# Mutating a minibinder against a DinB family protein

The starting design was a 77-residue minibinder whose two helices, joined by a long acidic loop, lay against a largely helical surface of a DinB family protein from Pseudonocardiaceae. All structures and outcomes described here were predicted by computation, and none was measured in an assay.

Target sequence: MPGDQSKAIPPLAGEDHGCAECGLSYPTLTIETAAAIIASLPGALDSVLGDAPPPDLRRRPRPGHWSALEYLVHLRDVCVTYTIRVHRARTEDRPALDPMLNDLRARRFRYNERSLDGVREELAACAAGLGEEIERLTPPDLERSVTRLPGEHRTARWLVRQAAHEVTHHLEDIRHCLAEAAAQRPRRGAGRNRHRAENG

Starting design: MSRRERFFRLVRRELAFWVYQLSRRGIDYPDDDDDDFDADDFDDDDDDDDDDFGPLSAADLEKVISAYRDLRRSFRR

The binder's first helix supplied most of the interface. Its Phe7 sat among target Thr83, Ala125, Cys126 and Gly129, while its Val11 and Leu15 met target Ile84. Binder Arg4 and Glu14 formed salt bridges with target Glu132 and Arg105, respectively, and binder Trp18 lay along the target loop from Asp98 to Leu101. From the second helix, Asp70 and Leu71 touched target His87, and Phe75 shared part of the surface covered by Phe7.

## 1. Phe7→Arg

Binder Phe7, whose ring rested on target Thr83, Ala125, Cys126 and Gly129, was replaced by arginine. The design scored far below the start, which remained the working design. No reliable pose emerged. This patch of small, uncharged residues probably suited a flat hydrophobic ring and offered little compensation for burying a charge.

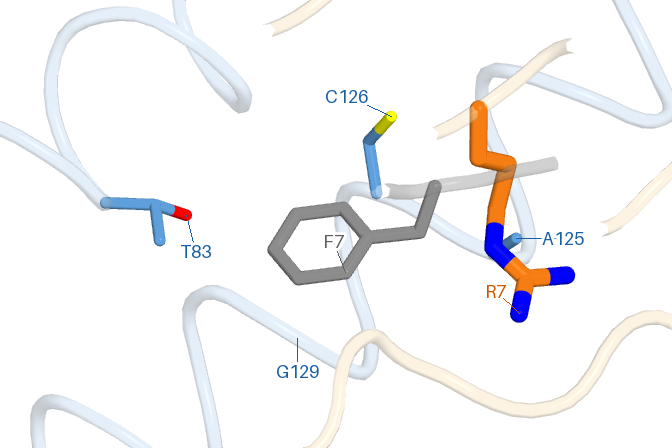
Binder Phe7→Arg, with the old side chain in gray, the new one in orange, and target Thr83, Ala125, Cys126 and Gly129 in blue. These views use one predicted model apiece and draw its polar contacts as dashes; the discussion ignores those that don't recur across predictions.

## 2. Ser74→Trp + Phe75→Asn

Two neighbors in the binder's second helix changed together. Ser74 had made a backbone hydrogen bond to target Arg136, and Phe75 had touched target Thr83, Gly129, Glu132 and Arg136. The pair scored below the working design and was dropped.

Neither new residue held a lasting contact, although binder Arg72 gained a hydrogen bond to the backbone of target Ala96. Loosening this end of the helix was the likely cost, but the two mutations' shares could not be separated.

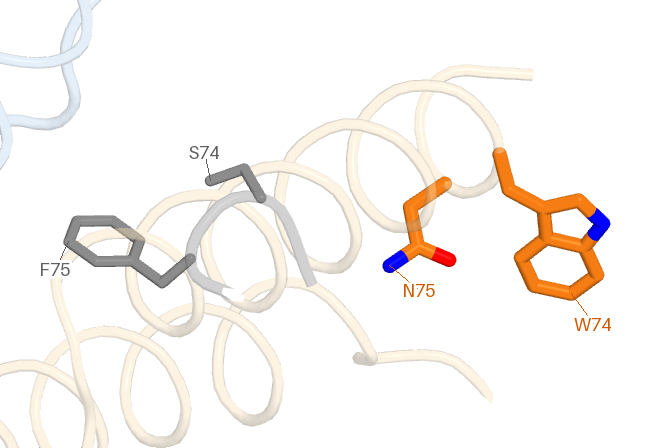
Ser74→Trp + Phe75→Asn, with the old binder overlaid on the new pose and no target residue near enough to draw.

## 3. Phe7→Met + Leu71→Tyr

Methionine replaced binder Phe7 on the patch around target Ala125, and tyrosine replaced binder Leu71, which had leaned on target His87. This combination scored far below the working design and was discarded. The binder could not be placed with confidence. A flexible methionine may have covered the patch less well than a ring, the tyrosine may have been too bulky, or both.

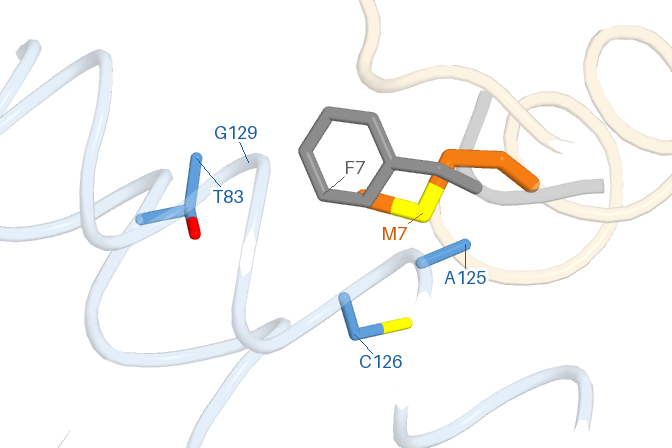
Binder Phe7→Met beside target Thr83, Ala125, Cys126 and Gly129.

## 4. Arg6→Ala + Glu14→Asp

Both mutations shortened side chains in the first helix. Binder Arg6 had lain against target Glu121 and Glu122. Binder Glu14 had touched target Val80 and Ile84, hydrogen-bonded to Thr81 and paired with Arg105. Scoring above the start, this became the working design.

Ala6 only grazed target Ala125, while Asp14 kept the Val80 contact and Arg105 salt bridge despite approaching the like charge of target Asp77. The pose shifted: binder Phe17 reached target Leu101, and binder Phe42 and Asp43 reached target Arg108. Binder Val11 and Leu15 left target Ile84, and Trp18 left target Met100. The shorter side chains may have allowed a better overall seating, though neither could be credited alone.

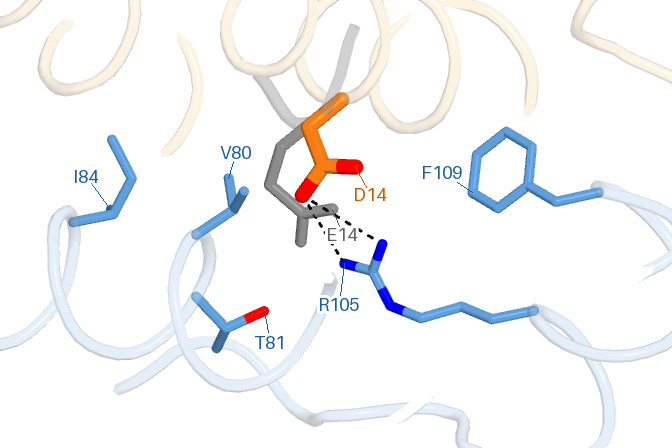
Binder Glu14→Asp among target Val80, Thr81, Ile84, Arg105 and Phe109.

## 5. Leu15→Tyr

Binder Leu15, now without a stable target contact, was changed to tyrosine. The result scored about level with the working design and was not kept. Tyrosine found no partner either, which probably explained the indifference, and binder Asp14 lost its contact with target Val80 at no evident cost.

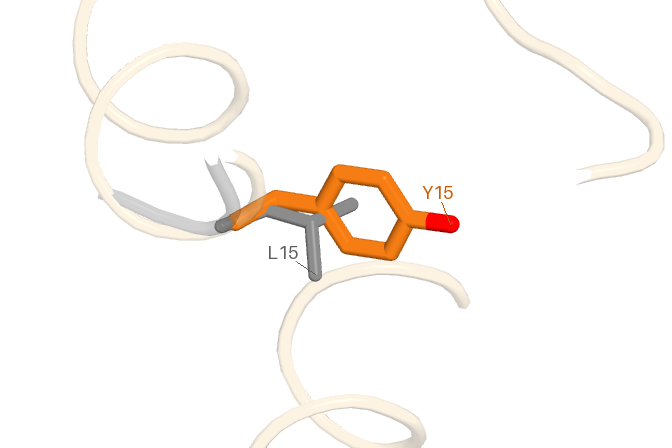
Binder Leu15→Tyr, with no target residue close enough to show.

## 6. Leu71→Tyr

In the working design, binder Leu71 nestled against target Thr83, Ile84 and His87. With tyrosine there as the only change, the design scored far below it, and leucine was retained. No dependable pose was found, suggesting that the site could not accommodate a longer, rigid ring with a polar tip. This mutation might therefore have sufficed to spoil design 3, leaving the effect of Phe7→Met unresolved.

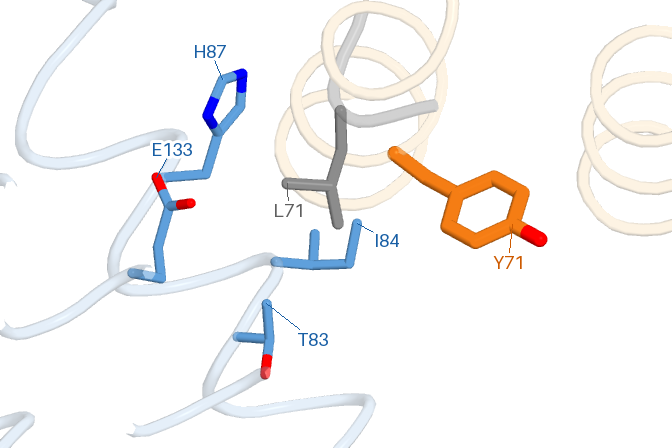
Binder Leu71→Tyr laid onto the earlier design's pose, with target Thr83, Ile84, His87 and Glu133.

## 7. Leu22→Arg

Arginine was introduced at binder Leu22, a first-helix residue with no persistent target contact. This design scored above the working design and replaced it. The binder adopted a different pose, in which Arg22 lay against target Asp98 and formed a salt bridge with it. The long cationic side chain apparently recruited a partner unavailable to leucine, outweighing any repulsion from nearby target Arg88, although the new pose may also have contributed.

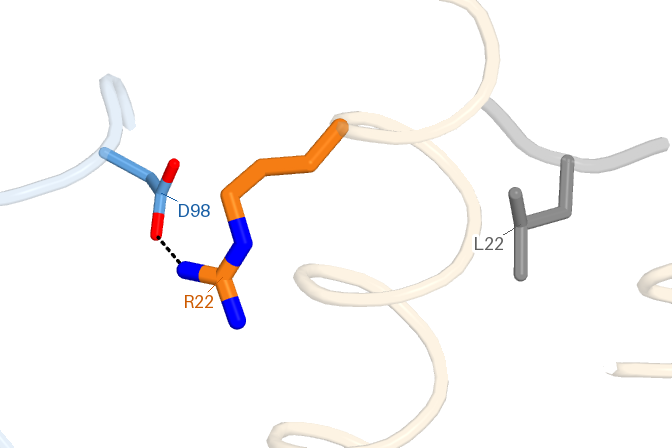
Binder Leu22→Arg and target Asp98, with the old binder superimposed on the new pose.

## 8. Trp18→Gln

Binder Trp18, which by now rested on target Thr81 and Asp98, became glutamine. The mutant scored above the working design and was carried forward. Gln18 kept only the Asp98 contact, so the contacts alone did not explain the gain. A smaller, polar side chain may have fitted more comfortably beside the charged pair of binder Arg22 and target Asp98.

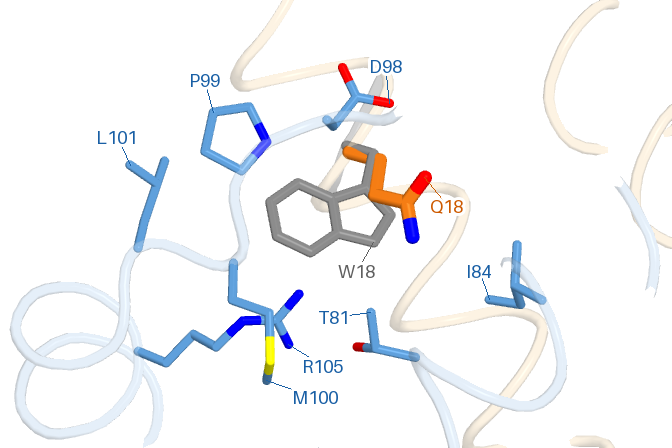
Binder Trp18→Gln with target Thr81, Ile84, Asp98, Pro99, Met100, Leu101 and Arg105.

## 9. Arg13→Tyr + Leu15→Met

Before these two mutations, binder Arg13 formed a salt bridge with target Asp77, touched Phe109 and lay near the like-charged Arg76. Binder Leu15 was again in contact with target Ile84. The double mutant scored far below the working design and was set aside.

Tyr13 merely brushed target Phe109, and Met15 held no steady contact. As the pose shifted, binder Arg3 and Arg4 lost their salt bridges and Phe7 left target Ala125, while new contacts formed with target Val80 and Arg108. The lost charge pairing was a plausible cause, but a contribution from methionine could not be excluded.

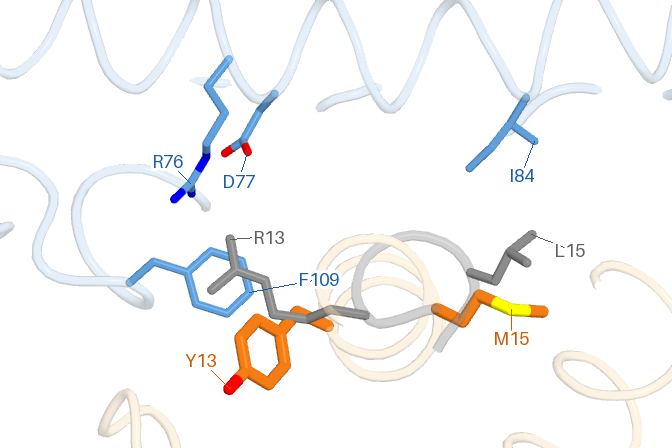
Binder Arg13→Tyr + Leu15→Met near target Arg76, Asp77, Ile84 and Phe109.

## 10. Asp31→Ser

Serine replaced Asp31, a binder loop residue that had no regular partner on the target. The design scored on a par with the working design, which stayed in place. Although the pose shifted, Ser31 was equally unengaged, so this charge seemed to matter little.

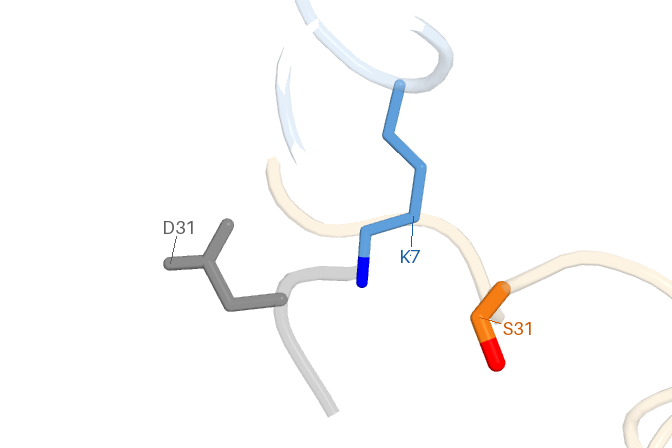
Binder Asp31→Ser and target Lys7, with the old binder laid onto the new pose.

## 11. Phe37→Leu + Asp41→Ala

This pair removed a ring and a charge from the binder loop, where neither Phe37 nor Asp41 had held the target. It scored neither clearly above nor below the working design and was not adopted. Both replacements stayed free of lasting contacts. In the shifted pose, binder Phe42 met target Phe109 without apparent benefit.

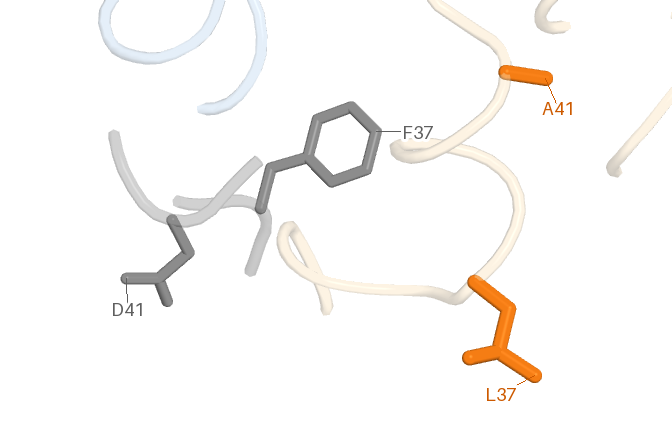
Phe37→Leu + Asp41→Ala, with the old binder overlaid on the new pose and no target residue within drawing range.

## 12. Asp44→Ala

Binder Asp44, another loop residue lacking a stable contact, was trimmed to alanine. The two designs scored much alike, and aspartate stayed. Ala44 did not engage the target, and a shift that brought binder Phe42 against target Arg108 appeared to add little.

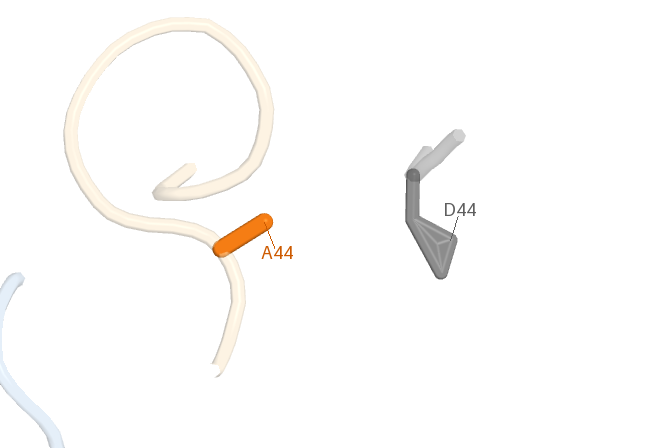
Asp44→Ala, with the old binder superimposed on the new pose and no target residue close enough to draw.

## 13. Pro55→Leu + Ser74→Asp

Binder Pro55 had no consistent target contact, whereas Ser74 hydrogen-bonded to target Arg90 and met Arg136 through packing and a backbone hydrogen bond. With both mutated, the design scored roughly even with the working design, which was retained.

Leu55 remained unengaged. Asp74 kept the Arg136 contacts and formed a salt bridge with Arg90, but also approached target Glu133, so attraction and repulsion may have cancelled. The shifted pose also paired binder Arg9 with target Glu122 and brought binder Phe42 to target Arg108, while separating binder Phe75 from target Thr83.

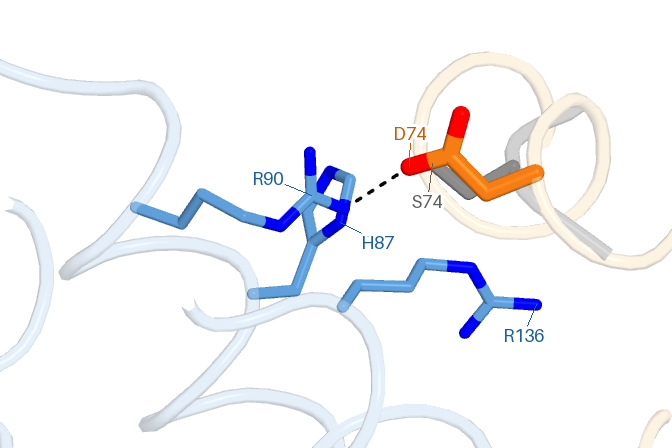
Binder Ser74→Asp beside target His87, Arg90 and Arg136.

## 14. Pro30→Leu

Leucine took the place of Pro30, a binder loop residue with no sustained contact. This design scored about the same as the working design and was not carried forward. Leu30 skimmed target Ser6 and Ile9, and a shift brought binder Leu10 onto target Cys126. These additions were presumably too marginal to matter.

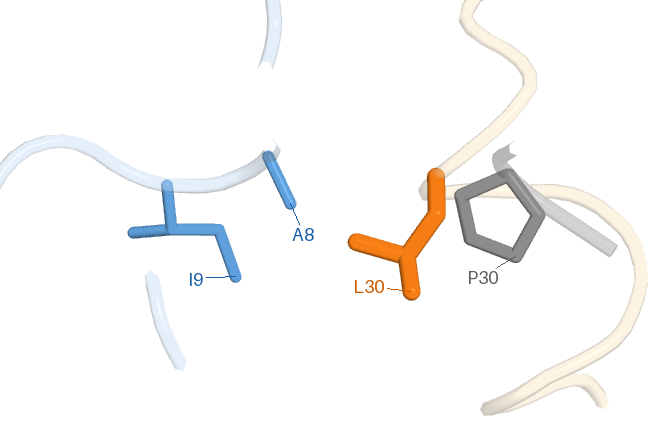
Binder Pro30→Leu near target Ala8 and Ile9, with the old binder laid onto the new pose.

## 15. Val11→Phe + Gln21→Tyr

Aromatic residues replaced binder Val11, which sat on target Val80 and Ile84, and binder Gln21, which touched target Leu101 and Leu104. The result scored far below the working design and was rejected.

Phe11 retained only Ile84, while Tyr21 kept both leucines. The pose shifted, drawing binder Phe7 away from target Ala125 and Gly129 and breaking the salt bridge from binder Arg3 to target Glu121. New contacts with target Val80 and Pro99 evidently did not compensate. Added bulk probably displaced the helix, though neither mutation was tested alone.

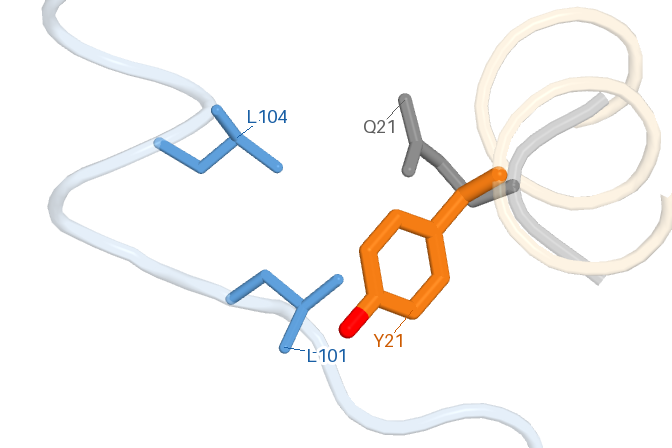
Binder Gln21→Tyr against target Leu101 and Leu104.

## The final design and the target's preferences

Design 8 was the best overall, carrying Arg6→Ala + Glu14→Asp + Trp18→Gln + Leu22→Arg. It scored far above the start, and its interface was predicted with confidence.

Final design: MSRREAFFRLVRRDLAFQVYQRSRRGIDYPDDDDDDFDADDFDDDDDDDDDDFGPLSAADLEKVISAYRDLRRSFRR

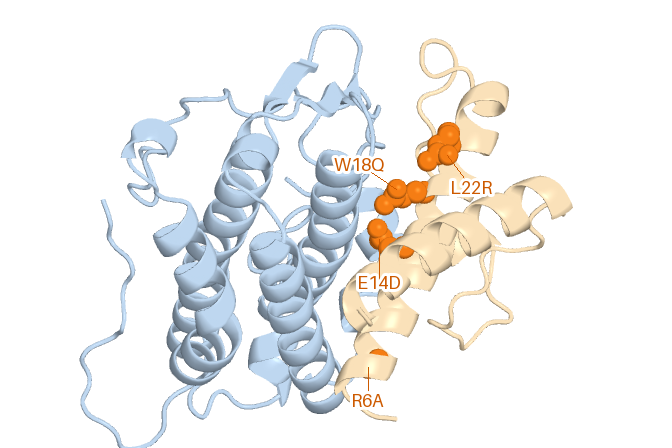
The final complex, with the target in pale blue, the binder in pale orange and the side chains that differ from the start as orange spheres.

The predictions favored a hydrophobic center of closely matched size. Binder Phe7 and Phe75 covered the patch around target Thr83 and Gly129, the aliphatic Val11, Leu15 and Leu71 gathered around target Ile84, and binder Phe17 lay against target Leu101, Leu104, Arg105 and Phe109. Around this center they favored complementary charges: binder Arg3, Arg4, Arg13 and Arg22 opposite target Glu121, Glu132, Asp77 and Asp98, respectively, and an acidic residue at binder position 14 opposite target Arg105. With Arg22 present, glutamine was preferred to tryptophan at binder position 18.

The predictions disfavored arginine at binder position 7 and tyrosine at 71. They also disfavored the paired mutations that removed Phe75, removed Arg13 or put rings at positions 11 and 21. The mutations tried in the long loop made little difference, so predicted binding appeared to rest chiefly on the fit and charge pairing of the two helices.